Nucleoid-associated protein GX546_01680, from an Acholeplasmataceae bacterium, poses a problem of mixed chemistry. The site in question spans a helix and neighboring strands, where acidic side chains and an arginine lie among leucines and a valine. A binder has to cover the greasy parts without stranding the charges beside them.

The target sequence, possibly a single domain of the protein: MNRDMIKKLQKLQKEMQEAQEKIELTEFIGRASGCEVVMQGNRRLLDVTITKELLEDVEILEEVIIVAVNDALNQIDDTTEKVMGKYASMGGFGF

The starting binder, a 113-residue nanobody: QVQLQESGGGLVQAGGSLRLSCAASGNPRRIHTMGWYRQAPGKEREFVAAINLLGDTNYADSVKGRFTISRDNAKNTVYLQMNSLKPEDTAVYYCASNFIGYWGQGTQVTVSS

Here is the predicted structure of the unmutated complex.
């Protein structure tokens, strides 16, 4: 393996690591009617905002929280697949 | 709208310390992750450190063990304690809010040998 190939592999590994770290720092907003949640790409929930109308029915409130949180989680999954998918196709990191 | 104002930069000798501050104003309840980036002359802006509302922190490898990020939610302020400074740390330091792209104007840090 020559020096140019080693440098290219090291650059690719660094780019992959940096891309994953950027996703983990990114904030994702999950939404359902009257409820917004903010989740960081490390899957930590940072904030919840609800409208007054949801306070009138606890069962509906519980449901929209579940939907909003999973909406944020799905966005993290989708972004990870889109960003990290190109590294899998480069033949070194497809697991 | 969120407005970010950095302070605390200056000239310091190698091995010394500085503490940067970033105060957020406007509508800061929606700032959940704050961080620091830096840009040296002729180089690309690079990540330094970040902290979220829960106190989770992230650091670039080049500053781990020397820099500490912290926040005071009551003041909507984030701090970067920079110890054991090296000439390579010389840069304009920018405070940034989360992924939504608010940036401060930057504060110069110069580390002399």
């Amino acid at each position: 393996m020559n020096r140019d190939m080693i440098k290219k592999l090291q650059k690719l590994q660094k780019e992959m690591q940096e891309a994953q770290e950027k996703i983990e720092l990114t904030e994702f907003i999950g939404r359902a009617s009257g409820c917004e949640v903010v989740m960081q790409g490390n899957r930590r929930l940072l904030d919840v905002t609800i409208t007054k109308e949801l306070l009138e029915d606890v069962e509906i409130l519980e449901e929209v929280i579940i939907v909003a949180v999973n909406d944020a989680l799905n966005q993290i999954d989708d972004t990870t697949e889109k960003v990290m998918g190109k590294y899998a196709s480069m033949g070194g990191f497809g697991f | 709208q969120v407005q970010l104002q950095e302070s605390g930069g200056g000239l310091v000798q190698a091995g010394g310390s500085l503490r940067l501050s970033c105060a957020a104003s406007g509508n800061p309840r929606r700032i959940h992750t704050m961080g620091w980036y830096r840009q040296a002359p002729g180089k690309e802006r690079e990540f330094v450190a970040a902290i979220n509302l829960l106190g989770d922190t992230n650091y670039a490898d080049s500053v781990k063990g020397r820099f500490t990020i912290s926040r005071d939610n009551a003041k909507n302020t984030v701090y970067l304690q920079m110890n054991s400074l090296k000439p390579e740390d010389t840069a304009v330091y920018y405070c940034a809010s989360n992924f939504i792209g608010y940036w401060g104007q930057g504060t110069q840090v110069t580390v002399s040998s």

Residues are numbered sequentially along each chain, with no antibody numbering scheme. All structures and outcomes here are computed predictions about the interface, and none is measured. Each variant is built from, and compared with, the best design so far, called the incumbent.

## Swaps across the three loops

Does R29→A + L54→A + N58→S + F99→Y make the binder stickier in the model? R29 in CDR1 grazes target D47. In CDR2, L54 rests against target R44 and L46, and N58 against target L25, while F99 in CDR3 lies on target T26.

No, it is predicted to be far less sticky. No reliable pose emerges, so there are no new contacts to read. Shortening three side chains may remove useful surface, but no single swap can be blamed.

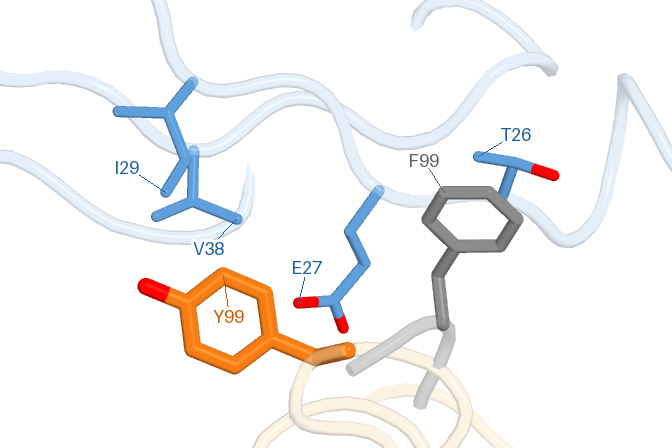
F99→Y laid onto the earlier pose near target T26, E27, I29 and V38, with the old side chain gray, the new one orange and the target's residues blue. These views use one predicted model apiece and draw its polar contacts as dashes; some don't hold up in repeat predictions, and the text doesn't count them.

## Three positions in CDR3

Can N98→F + F99→S + G101→D be regarded as beneficial? N98 leans on target E27, F99 leans on target T26, and G101 has no lasting contact.

Yes, it is predicted to be beneficial, and this variant becomes the incumbent. S99 hydrogen-bonds to target E27, F98 brushes target L25, and D101 stays clear. Offering a hydroxyl to the acid and a ring to the leucine looks like a sensible match, though the credit belongs to the set.

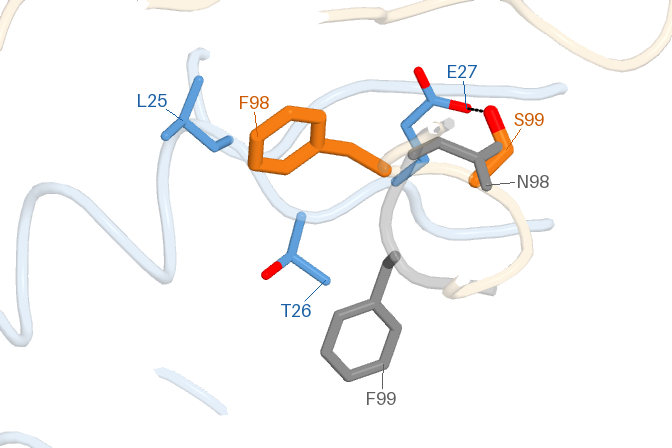
F99→S and N98→F beside target L25, T26 and E27.

## Positions 32, 50 and 56

Does H32→R + A50→I + D56→Q retain less predicted affinity than the incumbent? H32 in CDR1 hydrogen-bonds to target E27 and D47 and nestles against V38 and L46. In CDR2, A50 skims target L25, and D56 forms a salt bridge with target R44.

Yes, it is predicted to retain far less, and the model cannot place it with confidence. Glutamine gives up the charge that pairs with target R44, and the two larger side chains may crowd the interface. Any of these could contribute.

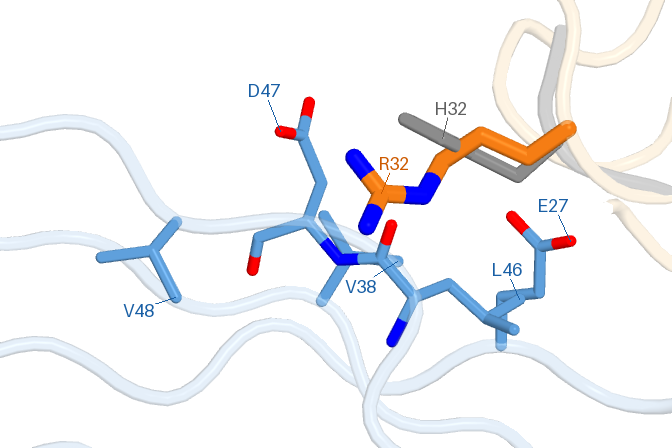
H32→R laid onto the earlier pose among target E27, V38, L46 and D47.

## An isoleucine and two rings

Does R29→I + N52→F + D56→F compromise modelled binding? R29 now has no steady partner. N52 in CDR2 hydrogen-bonds to target Q40 and touches L46, while D56 pairs with target R44.

Yes, predicted binding is severely compromised, with no dependable pose. Phenylalanine can supply neither the hydrogen bond nor the salt bridge, so the target's polar groups are plausibly left without partners.

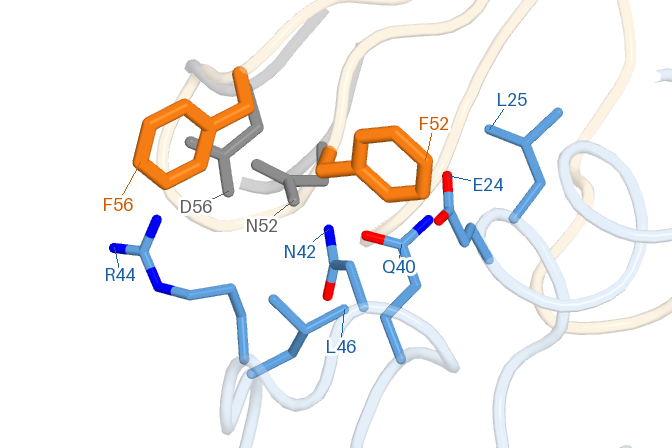
N52→F and D56→F laid onto the earlier pose near target Q40, N42, R44 and L46.

## Phenylalanine at 54

How does predicted binding shift, if at all, with L54→F? The binder's leucine lies against target R44 and L46.

It shifts downward. F54 touches the same residues, so the contacts alone do not explain the loss. A branched aliphatic side chain may simply fit here better than a flat ring.

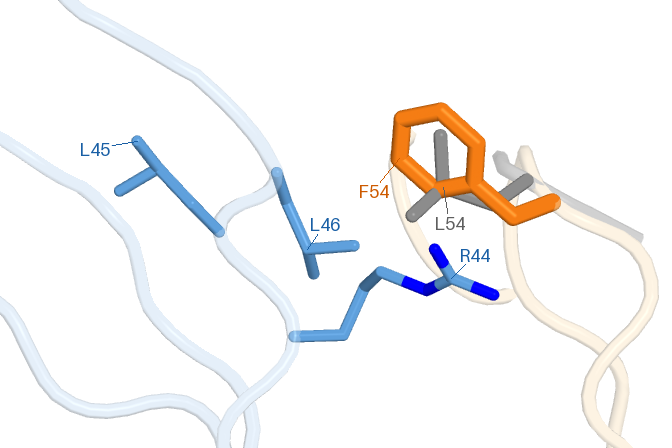
L54→F beside target R44, L45 and L46.

## Positions 33, 54 and 58

Would T33→S + L54→F + N58→M be expected to outcompete the incumbent? T33 in CDR1 hydrogen-bonds to target E27 and Q40, with its backbone also engaging E27. L54 covers target R44 and L46, and N58 touches target L25.

No, it is predicted to lose by a wide margin, and its pose is uncertain. L54→F is already unfavorable alone. The steeper fall here suggests an added cost from the other swaps, perhaps because serine lacks the methyl that helps orient threonine's hydroxyl.

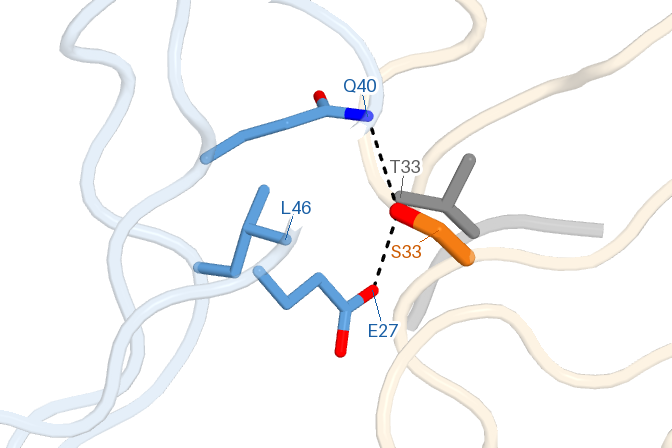
T33→S with target E27, Q40 and L46.

## Three positions in CDR2

Does A50→T + L53→V + L54→W make the modelled binder stickier? A50 and L53 only graze target L25 and L46, respectively, while L54 sits against target R44 and L46.

No, it comes out far less sticky in the prediction, without a trustworthy pose. Tryptophan is a reasonable suspect, given how the smaller phenylalanine fares at 54, but it is not tested alone.

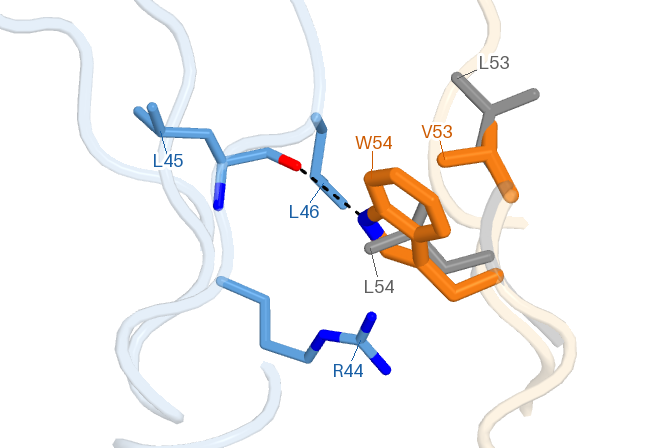
L54→W and L53→V near target R44, L45 and L46.

## Three amides and a valine

Is T33→Q + N52→V + L54→Q + S99→N beneficial for engaging the target? T33, N52 and S99 supply hydrogen bonds around target E27 and Q40, and L54 covers target R44 and L46.

No, it is predicted to be strongly detrimental, and no convincing complex forms. Valine's side chain cannot hydrogen-bond, the amides change the reach of the polar groups, and position 54 loses hydrophobic character. Their separate effects are unknown.

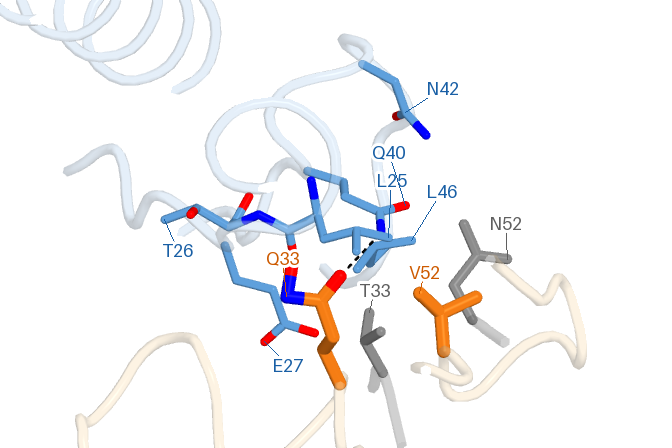
T33→Q and N52→V near target L25, E27, Q40 and L46.

## Lysine at 58

Does N58→K retain less predicted affinity than the incumbent? The binder's asparagine touches L25 on the target's helix.

No, it is predicted to retain about the same, so the incumbent stays. K58 keeps that contact, reaches target E21 and forms a salt bridge with E24. The cost of desolvating and ordering a flexible lysine may cancel what the charge pair offers.

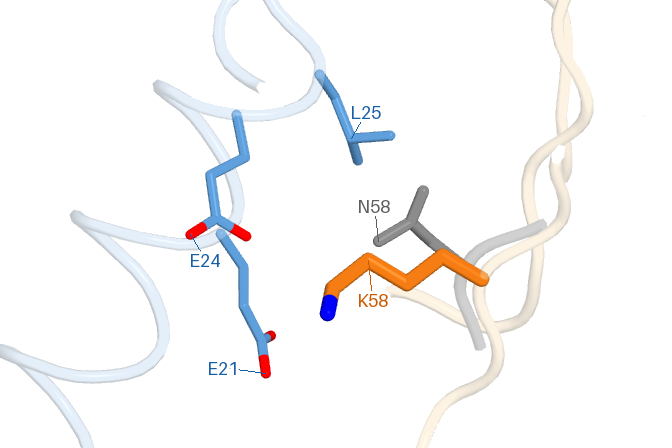
N58→K beside target E21, E24 and L25.

## Glutamate at 56

Does D56→E compromise binding in the model? The binder's aspartate lies against target R44 and pairs with its charge.

Yes, predicted binding is weaker. E56 keeps both the packing and the salt bridge, and binder A50 even settles against target L25. The contacts give no explanation, though the extra methylene may make the pairing less well aligned or more costly to hold still.

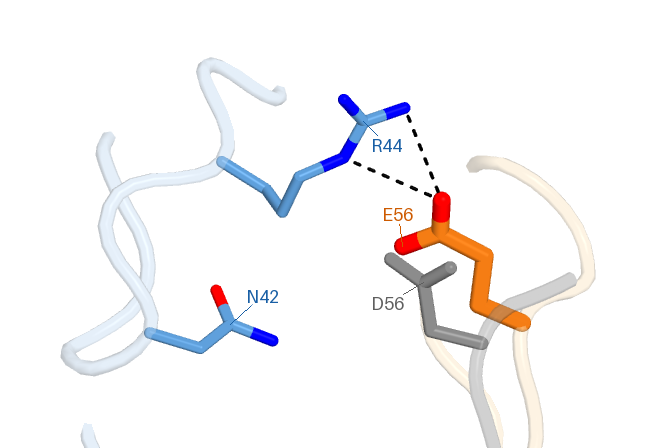
D56→E near target N42 and R44.

## Lysine at 56

Which way, if any, does predicted binding move with D56→K? This replaces the binder's acidic partner for target R44 with a base.

It moves sharply downward, and the model finds no secure pose. Repulsion between lysine and arginine is the likely cause. Together with the glutamate result, this suggests that both charge and length matter here.

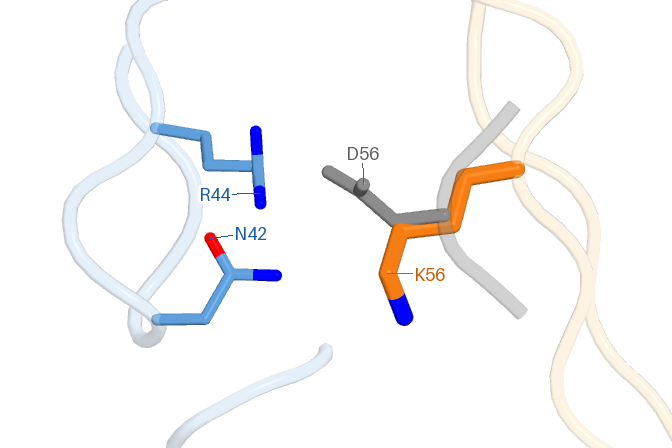
D56→K near target N42 and R44.

## Threonine at 99

Would S99→T be expected to outcompete the incumbent? The serine hydrogen-bonds to target E27.

Plausibly not, as they look evenly matched in the model, and serine stays. T99 preserves the hydrogen bond and adds some packing against E27. The shared hydroxyl seems to be the useful part, with the methyl merely tolerated.

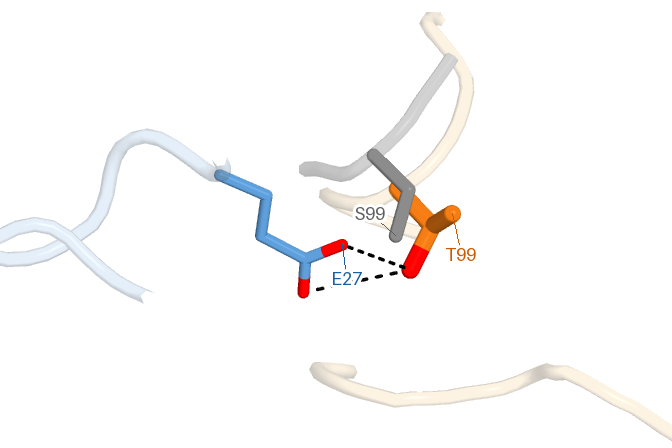
S99→T beside target E27.

## Tyrosine at 54

Does L54→Y make for a stickier binder in the model? Again, the leucine's neighbors are target R44 and L46.

No, it is predicted to be much less sticky. Y54 still touches both, so the identity of its partners does not account for the drop. It may share phenylalanine's awkward shape while adding a hydroxyl that finds no partner on the target.

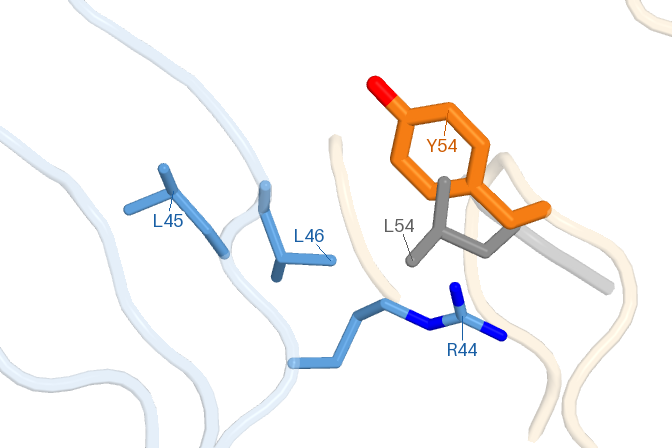
L54→Y beside target R44, L45 and L46.

## Tyrosine at 33

Can T33→Y be considered beneficial? The threonine hydrogen-bonds to target E27 and Q40.

No, the prediction is that it is highly detrimental, and the pose becomes unreliable. Tyrosine also carries a hydroxyl, but at the far end of a large ring. It probably overshoots those partners and crowds the space between the proteins.

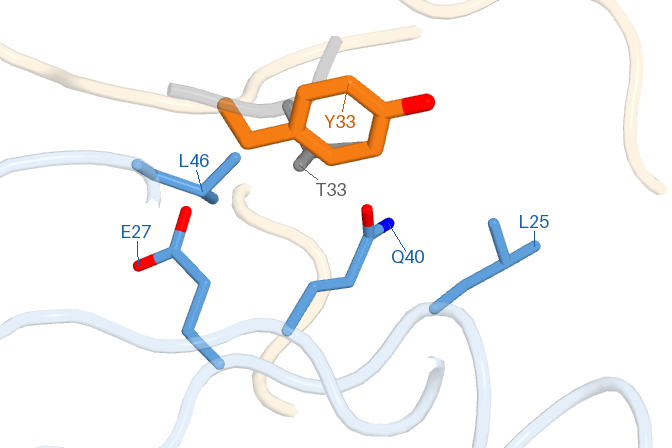
T33→Y among target L25, E27, Q40 and L46.

## Threonine at 28

Does P28→T retain less predicted affinity than the incumbent? This CDR1 proline makes no steady contact with the target.

No, it is predicted to hold more, and it becomes the incumbent. T28 makes no steady contact either, so direct interactions cannot explain the gain. Releasing proline's backbone constraint may let CDR1 settle more comfortably.

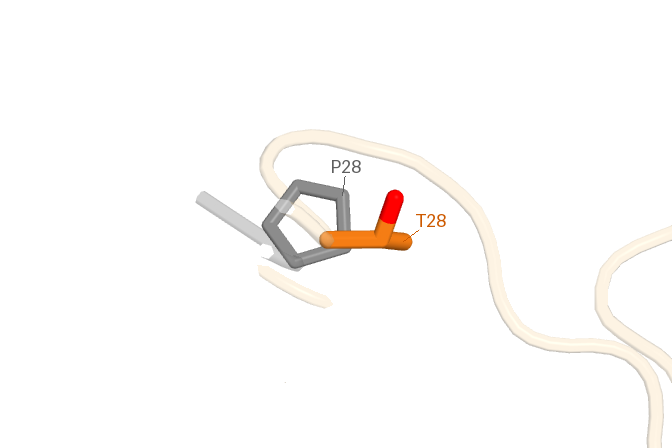
P28→T, with no target residue close enough to be drawn.

## Positions 32, 53, 58 and 100

Does H32→F + L53→V + N58→K + I100→G compromise predicted binding? H32 hydrogen-bonds to target E27 and D47 and lies against V38 and L46. L53 skims target L46, N58 touches target L25, and I100 in CDR3 has no regular partner.

It doesn't; predicted binding strengthens, and all four swaps carry forward. F32 gives up the hydrogen bonds but fits against target E27, V38, L46 and D47. V53 rests on target L46, K58 touches target E21 and L25 and pairs with E24, and G100 stays out of contact.

Elsewhere, binder R30 gains a salt bridge to target E36, the T33 backbone again bonds to target E27, and F98 sits more firmly on target L25. Better coverage of the hydrophobic patch is a plausible reason for the gain, but no swap can claim it, and N58→K alone made little difference earlier.

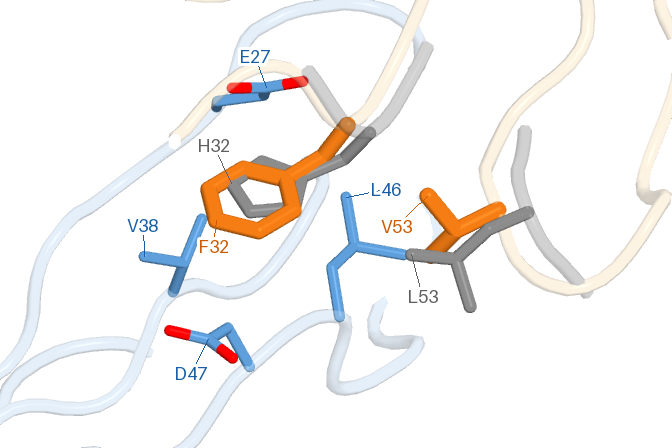
H32→F and L53→V with target E27, V38, L46 and D47.

## What this target wants

The best design overall carries P28→T + H32→F + L53→V + N58→K + N98→F + F99→S + I100→G + G101→D. It is predicted to bind far better than the starting nanobody, with moderate confidence in the modelled interface.

Its sequence: QVQLQESGGGLVQAGGSLRLSCAASGNTRRIFTMGWYRQAPGKEREFVAAINVLGDTKYADSVKGRFTISRDNAKNTVYLQMNSLKPEDTAVYYCASFSGDYWGQGTQVTVSS

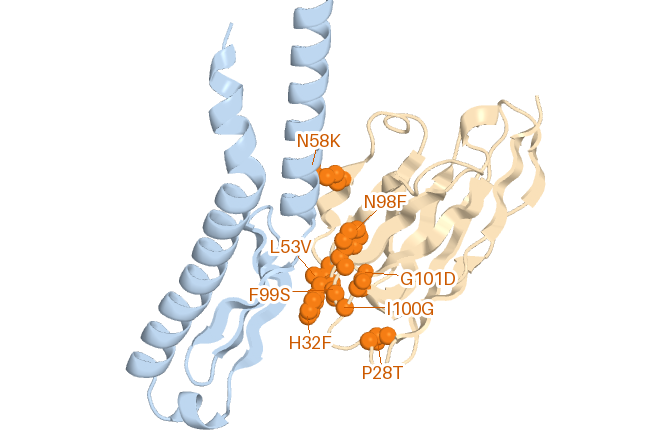
The whole final complex, with the target pale blue, the binder pale orange and the side chains that differ from the start as orange spheres.

The predictions favor compact polar side chains around target E27 and Q40: binder T33, N52, and serine or threonine at 99. They favor a short acid, binder D56, opposite target R44, with leucine beside it at 54. The best design also covers target V38 and L46 with F32, adds V53 against L46, and meets target L25 with F98 and framework F47, though these positions are never tested singly.

Around that core, binder R29 and R30 pair with target D47, and R30 also reaches target E36 and T49. Lysine at binder position 58 can pair with target E24 but appears optional. Away from the contacts, threonine is preferred to proline at binder position 28.

The predictions argue against aromatic rings at binder position 54, a bulky residue at 33, and a longer acid or a positive charge at 56. At these positions, the target appears to want a close match of size and chemistry.